# Minibinder replacements against a CoA-binding protein

The target is a CoA-binding protein from a Gemmatimonadales bacterium.

Target sequence: MARWAPVPPDRSRLAEILRSAHRIAVVGLSRKPERPSHGVAAYLQRAGYTIIPVHPVAGVTLGERVHPDLRSAAAGGPIDIVNIFRRSEHVPALLDAMLEVNPALVWMQQGIRHSDVARRLEAAGIAVVMDRCLAVDHQFLGS

Starting binder sequence: SIYEYYKEKFDGMPKWMQKMFVRQIQTDIAEAEDEEEMEELMEEFGELAEYIKENHPDFFEDFFYQ

Folding the sequences together gives this model.
């Protein structure tokens, strides 16, 4: 099976994006500590990022107000990175909002890929990573 | 060395992150499409993979015949 990313960001570019970013929207962030989305978001928060939870169920997660969608999340300021924990078939529904929000980077977590969405984001100048864990890669890109 | 750097980072990760890291390496290996890509992966991760296999064999049980 062919690995899809139209242009995988090299380590230098990816490290620069992670260094300069402040606000990360985490789409599909669970309030349950045992879920991978929660562990990843908690790690990024400890690393110094402002985490903006995006989930249809309202509330507070990791001390942050939960927003129902990306447009709501962007109302409080620029979104630098969108980190996706939604199944691949649900990723296309996010495309228009991601293009509007215009982050530097969209990161699809392990098991999540969508070639068509990735191409359209890259065509708009947005870097895309698929099927990797942002927390793991952040451990190695911050050197 | 790159191995010493990766080993230090890996050993400092909580177990859930260690498992995700191992899964990423396994996926990269499984999806390597030619000898050049496999050689690059082995240069970057080969020593670390051996370390993990020896010290955390349970991480590989679900993905290898070992």

All structures and binding outcomes described here are computed predictions, not measurements.

## Y5K and E31I

The Y5K, E31I mutant is predicted to bind about as tightly as the starting binder, which remains the working design. In helix 1, binder Tyr5 rests against target Phe140 and hydrogen-bonds to target Ser143, while Lys5 finds no lasting partner. In helix 2, Ile31 gives up Glu31's salt bridges to target Arg3 and Arg113, but also removes a negative charge beside target Asp131. New contacts elsewhere with target Arg3 and Trp4 may offset the losses.

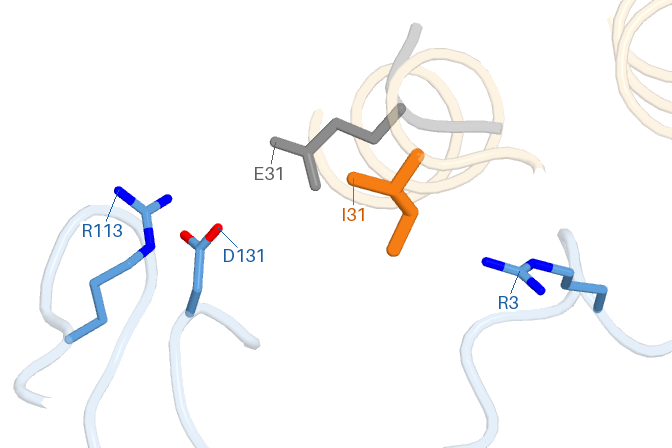
E31I near target Arg3, Arg113 and Asp131, with the old side chain gray, the new one orange and target residues blue. Throughout, dashed lines are the polar contacts of just the one model drawn; the text goes by what most predictions agree on, which may be fewer bonds.

## K9S

K9S leaves predicted binding essentially unchanged and is not kept. Lysine and serine at this helix 1 position both lie against target Phe140, which suggests that the contact needs neither a long side chain nor a positive charge.

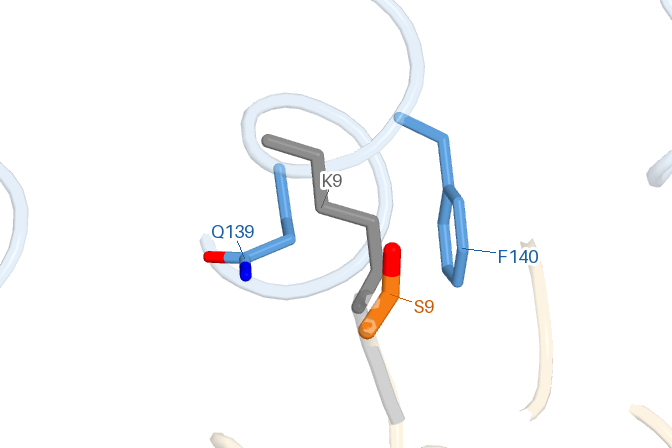
K9S beside target Gln139 and Phe140.

## R23H, Q24T and E31W

With R23H, Q24T and E31W in helix 2, the binder is predicted to bind more weakly, and the working design stands. Binder Arg23 only grazes target Gln110, but binder Gln24 hydrogen-bonds to target Asp137 and the backbone of target Cys133. Threonine may be too short to make these bonds. The mutant cannot be placed reliably on the target, however, and the effect of Q24T is not separated from the other two.

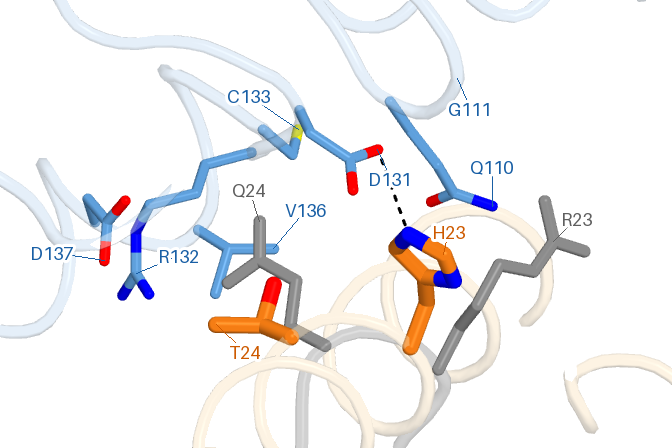
Q24T and R23H near target Gln110, Arg132, Cys133 and Asp137.

## M20D, F21W and Q24N

The mutant combining M20D, F21W and Q24N is predicted to bind more weakly and is set aside. In the working design, Met20 lies against target Gln110 and Cys133, and Phe21 against target Val136 and Phe140. The mutant has no dependable bound structure, so its contacts are unknown. A charge at a partly nonpolar site, a bulkier ring and an amide with less reach could each contribute.

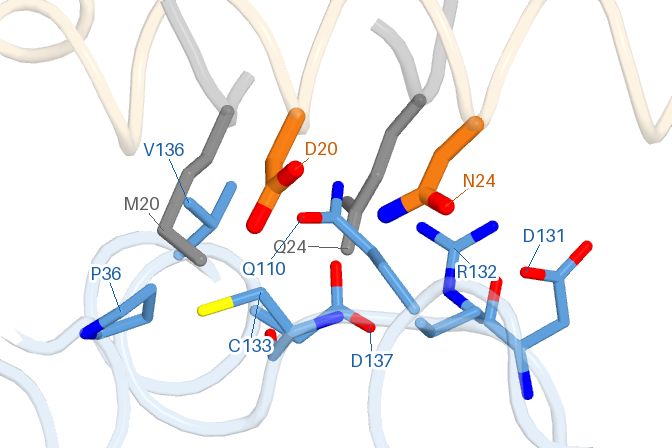
Q24N and M20D, laid onto the earlier design's pose, near target Gln110, Cys133 and Asp137.

## M20A and E40R

M20A and E40R give a mutant predicted to bind far more tightly, and both enter the working design. Binder Ala20 keeps the backbone hydrogen bond to target Gln110 and the contact with target Cys133, shedding only methionine's packing against Gln110. Binder position 40, in helix 3, has no stable target contact before or after. A small side chain plausibly lets helix 2 sit more comfortably, but neither replacement is tested alone, so the charge reversal may also matter.

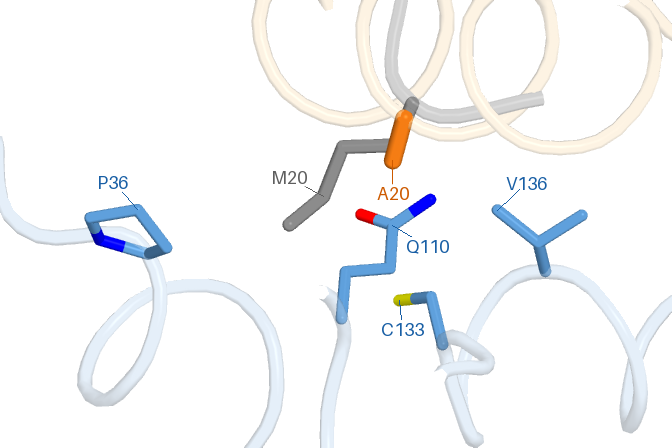
M20A among target Pro36, Gln110, Cys133 and Val136.

## D28R and E31P

Carrying D28R and E31P, the binder is predicted to bind more weakly, so neither is kept. Binder Asp28 forms salt bridges with target Arg3 and Arg132, whereas Arg28 puts a positive charge next to that same Arg132. Binder Pro31 makes no lasting contact and, lacking a backbone amide hydrogen, may disturb helix 2. Repulsion, helix strain or both could explain the result.

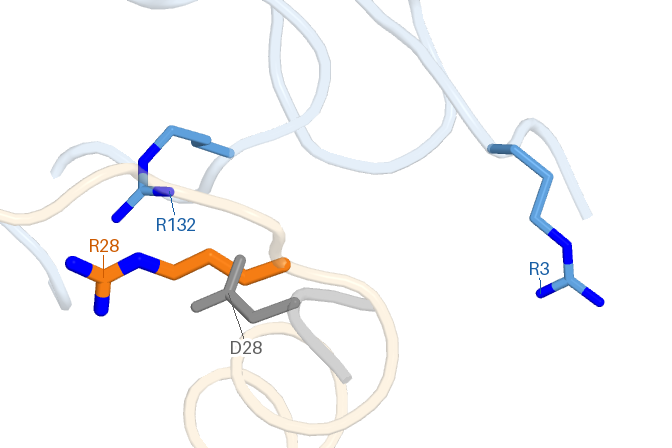
D28R with target Arg3 and Arg132.

## E31V

E31V makes no appreciable difference to predicted binding, and the working design retains Glu31. That glutamate sits near the like charge of target Asp131, while valine instead leans on target Arg3. The exchange looks favorable chemically, so the flat outcome suggests that this position contributes little.

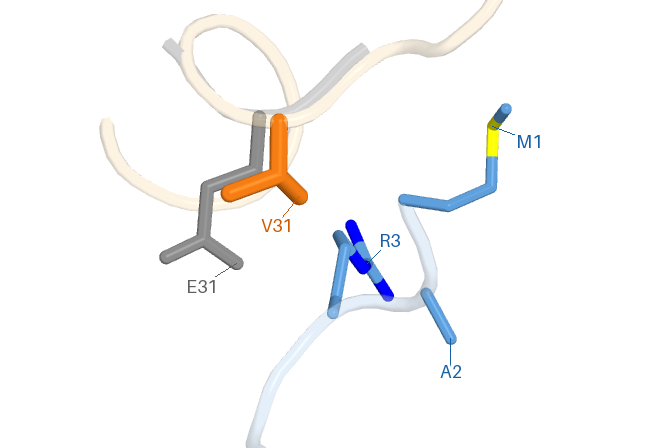
E31V near target Met1, Ala2 and Arg3.

## K9E, F21V and Q24W

The K9E, F21V, Q24W mutant is predicted to bind far more weakly and is dropped. In the working design, Lys9 and Phe21 both touch target Phe140, and Gln24 fits among target Arg132, Cys133, Val136 and Asp137. No trustworthy placement emerges for the mutant. Valine probably covers less of the nonpolar surface, and tryptophan is unlikely to match glutamine's fit or hydrogen bonds, though the individual effects are unresolved.

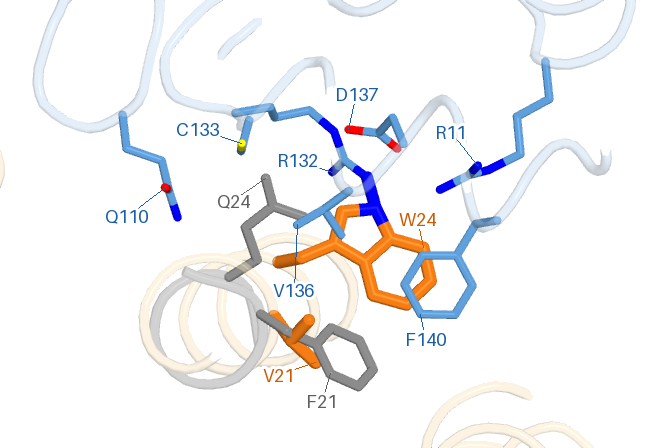
Q24W and F21V near target Cys133, Val136, Asp137 and Phe140.

## M17S and E37S

After M17S and E37S, the binder is predicted to bind far more weakly, and the working design is unchanged. Met17, in binder helix 2, lies against target Tyr43 and Gln139, while the short, polar Ser17 only brushes target Val136 and Gln139. Binder Glu37 has just a marginal contact with target Arg3 to lose, so the missing methionine is the likelier cause. New contacts from binder Leu41 and Glu44 to target Trp4 evidently do not compensate.

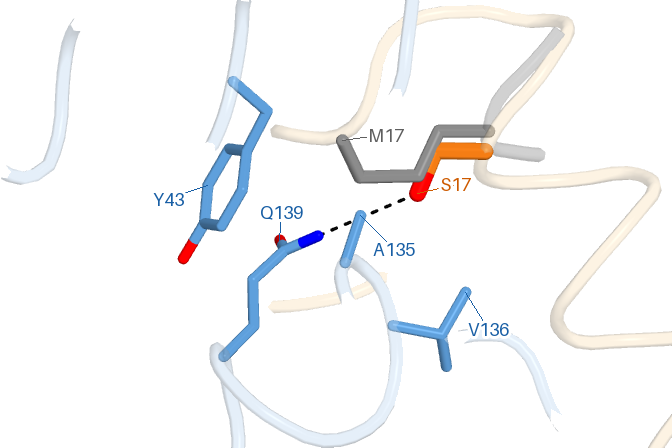
M17S with target Tyr43, Ala135, Val136 and Gln139.

## W16H, A20D and R23K

Together, W16H, A20D and R23K yield a mutant predicted to bind far more weakly, and none is carried forward. The broad ring of binder Trp16 covers target Gly39, Val40 and Ala135, while binder Ala20 and Arg23 engage target Gln110. The mutant's position on the target is too uncertain to assign contacts. Histidine offers less nonpolar surface, and aspartate may be costly to bury beside target Cys133. Both mutants containing Asp20 fare poorly, although neither isolates it.

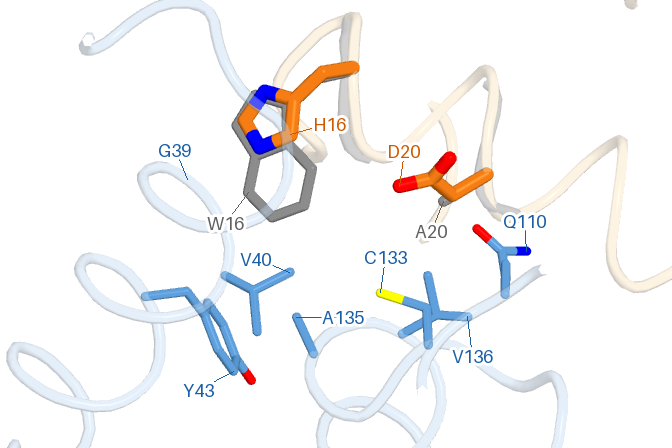
W16H and A20D, laid onto the earlier design's pose, near target Gly39, Val40, Gln110 and Cys133.

## Y5V, M13V and E37L

The mutant with Y5V, M13V and E37L is predicted to bind far more weakly and is discarded. Binder Val5 still reaches target Phe140, but loop residue 13 loses that ring and only skims target Gln139. Binder Leu37 hardly meets the target, and the binder as a whole shifts. Since positions 5 and 37 change without a net penalty in other mutants, the loss of Met13's long side chain is the leading suspect.

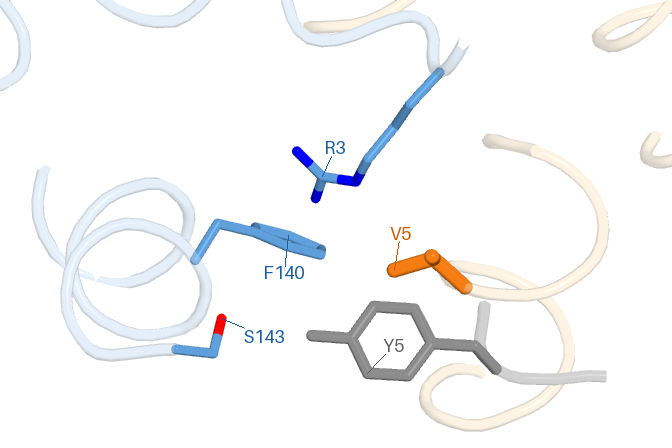
Y5V near target Arg3, Phe140 and Ser143.

## A20T

With A20T alone, the binder is predicted to bind more weakly, so Ala20 stays. Threonine adds a contact with target Val136, but the backbone hydrogen bond to target Gln110 disappears. The binder also moves, and its Tyr5, Trp16 and Arg23 lose their packing against target Phe140, Ala135 and Gln110, respectively. The branched side chain seems too bulky for this spot, with consequences across the interface.

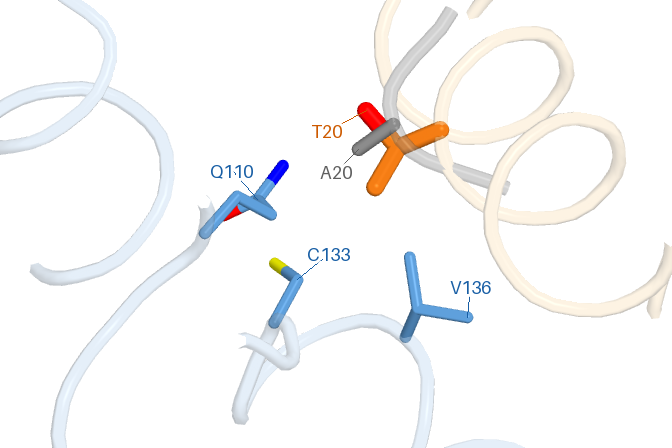
A20T beside target Gln110, Cys133 and Val136.

## D28M, E31S and E37L

D28M, E31S and E37L leave predicted binding about level and are not adopted. Binder Met28 exchanges the aspartate's salt bridges to target Arg3 and Arg132 for packing against target Trp4 and Ala5. Binder Ser31 and Leu37 have no steady partners, and binder Gln24 loses some packing. Nonpolar contact at position 28 can apparently stand in for the charge pairs.

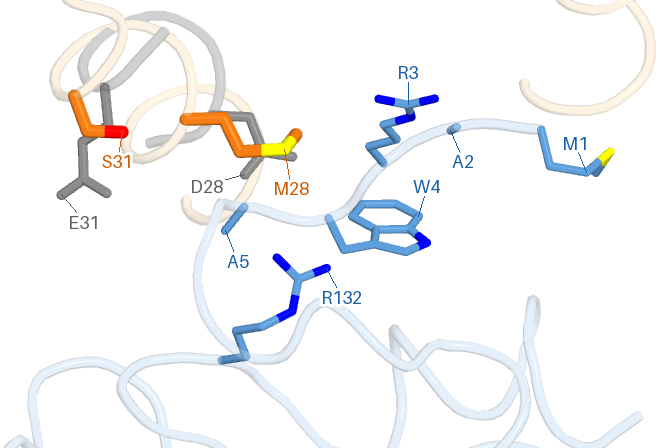
D28M and E31S near target Arg3, Trp4, Ala5 and Arg132.

## F21Q

The F21Q mutant is predicted to bind far more weakly and is not kept. Glutamine still lies against target Val136 and Phe140, but binder Tyr6 and Met13 both lose that phenylalanine, and binder Gln24 loses its packing against target Cys133. The likely problem is a polar amide shielded from water by nonpolar neighbors that offer it no hydrogen bonds. Touching the same residues need not mean suiting them.

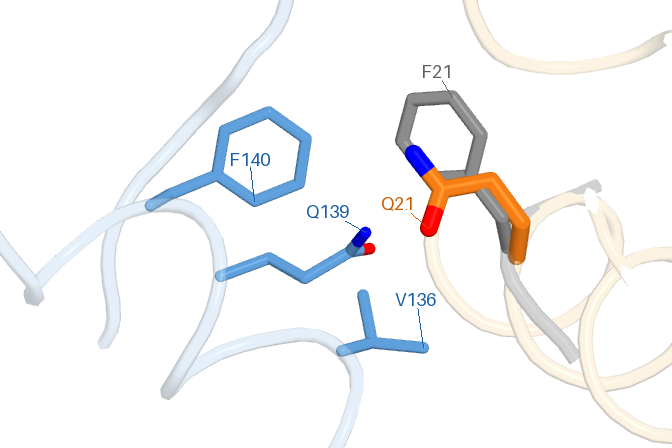
F21Q with target Val136, Gln139 and Phe140.

## D34S

D34S produces a binder predicted to bind more tightly, and it joins the working design. Position 34 sits in the binder loop between helices 2 and 3, where neither aspartate nor serine keeps any contact with the target. The contacts do not explain the gain.

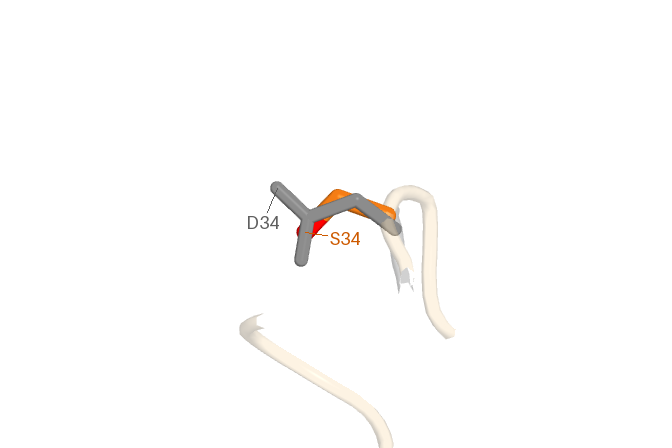
D34S, with no target residue close enough to be drawn.

## F21M, D28I and E31N

The F21M, D28I, E31N mutant is predicted to bind more tightly and becomes the working design. Binder Met21 keeps the contacts with target Val136 and Phe140 and also reaches target Trp4. Binder Ile28 trades a salt bridge to target Arg132 for packing against target Ala5. Binder Asn31 sheds both a salt bridge to target Arg113 and the like-charge pairing with target Asp131.

Elsewhere, binder Ile2 and Tyr6 pick up target Arg3 and Trp4, respectively, although binder Gln24 loses some packing and binder Arg40 comes close to the positive Arg3. Broader packing along the target's N-terminal segment may outweigh these costs, but no single replacement can be credited.

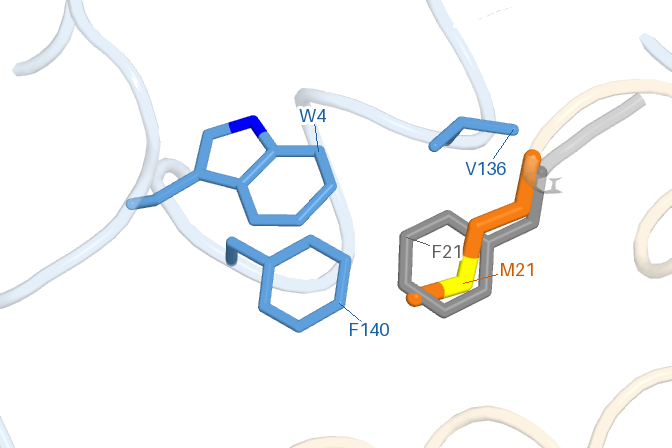
F21M among target Trp4, Val136 and Phe140.

## I2Y, E4D and K53R

With I2Y, E4D and K53R, predicted binding is much the same, and the working design stands. Binder Tyr2 lies against target Arg3 as isoleucine does and adds a hydrogen bond to it, while binder positions 4 and 53 remain without stable contacts. The new bond may bring little because it competes with water.

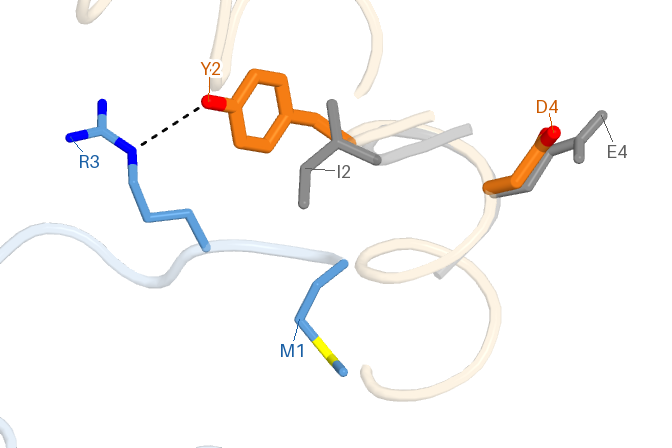
I2Y and E4D near target Met1 and Arg3.

## Y6S and I25V

The mutant pairing Y6S with I25V is predicted to bind more weakly and is set aside. Binder Tyr6 spans target Trp4 and Phe140, whereas serine scarcely reaches the latter. Binder Val25 makes fuller contact with target Trp4 than Ile25 does, but binder Ile2 loses target Arg3, and binder Ile28 and Glu44 lose their packing and hydrogen bond with target Ala5. Removing the tyrosine ring probably loosens the hold on this segment, though I25V may share responsibility.

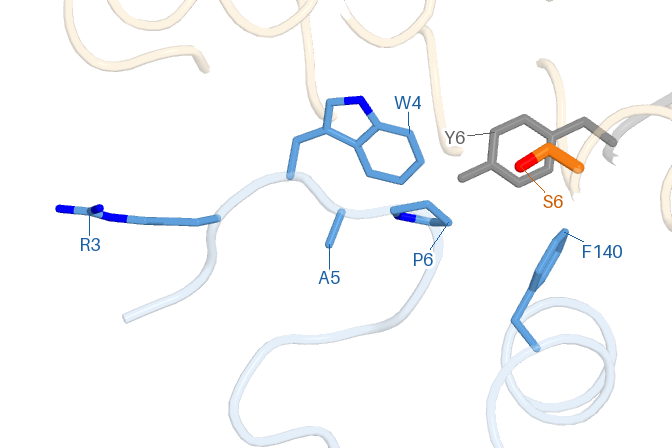
Y6S near target Arg3, Trp4, Ala5 and Phe140.

## The final design

The best design overall carries M20A, F21M, D28I, E31N, D34S and E40R, and is predicted to bind far more tightly than the starting binder, with a confidently modelled interface.

Final binder sequence: SIYEYYKEKFDGMPKWMQKAMVRQIQTIIANAESEEEMERLMEEFGELAEYIKENHPDFFEDFFYQ

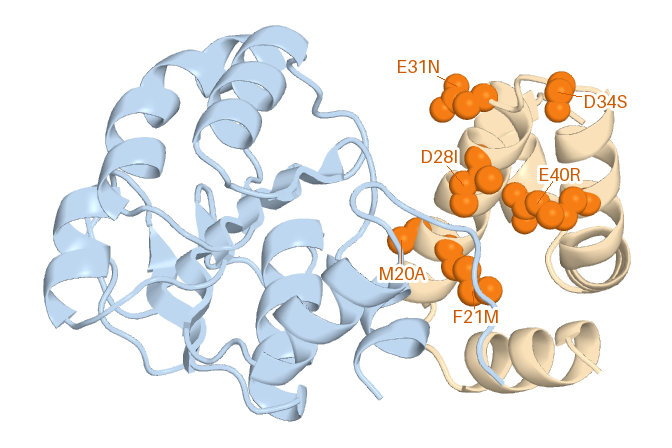
The whole final complex, with the target pale blue, the binder pale orange and the side chains that differ from the start as orange spheres.

## What this target wants from a binder

The predictions favor nonpolar cover over target Val136 and Phe140, extending to target Trp4. Binder position 21 suits a sizeable hydrophobic residue, methionine or phenylalanine, and fares badly with glutamine. Mutants with several replacements suggest also keeping an aromatic ring at binder position 6, methionines at 13 and 17, and tryptophan at 16. Shorter or more polar side chains at these sites accompany weaker predicted binding.

Near target Gln110 and Cys133, the models favor a small alanine at binder position 20, with threonine and probably aspartate to be avoided. Binder position 24 appears to need glutamine's reach and hydrogen bonds to target Cys133 and Asp137, although it is never changed alone.

Binder position 28 accepts either an acid that pairs with the target's arginines or a nonpolar residue against target Ala5. A positive charge there and proline at 31 are disfavored, at least together. Position 31 is otherwise tolerant, and position 9 accepts serine. Ser34 is also favored in the binder's loop, even though it makes no steady contact with the target.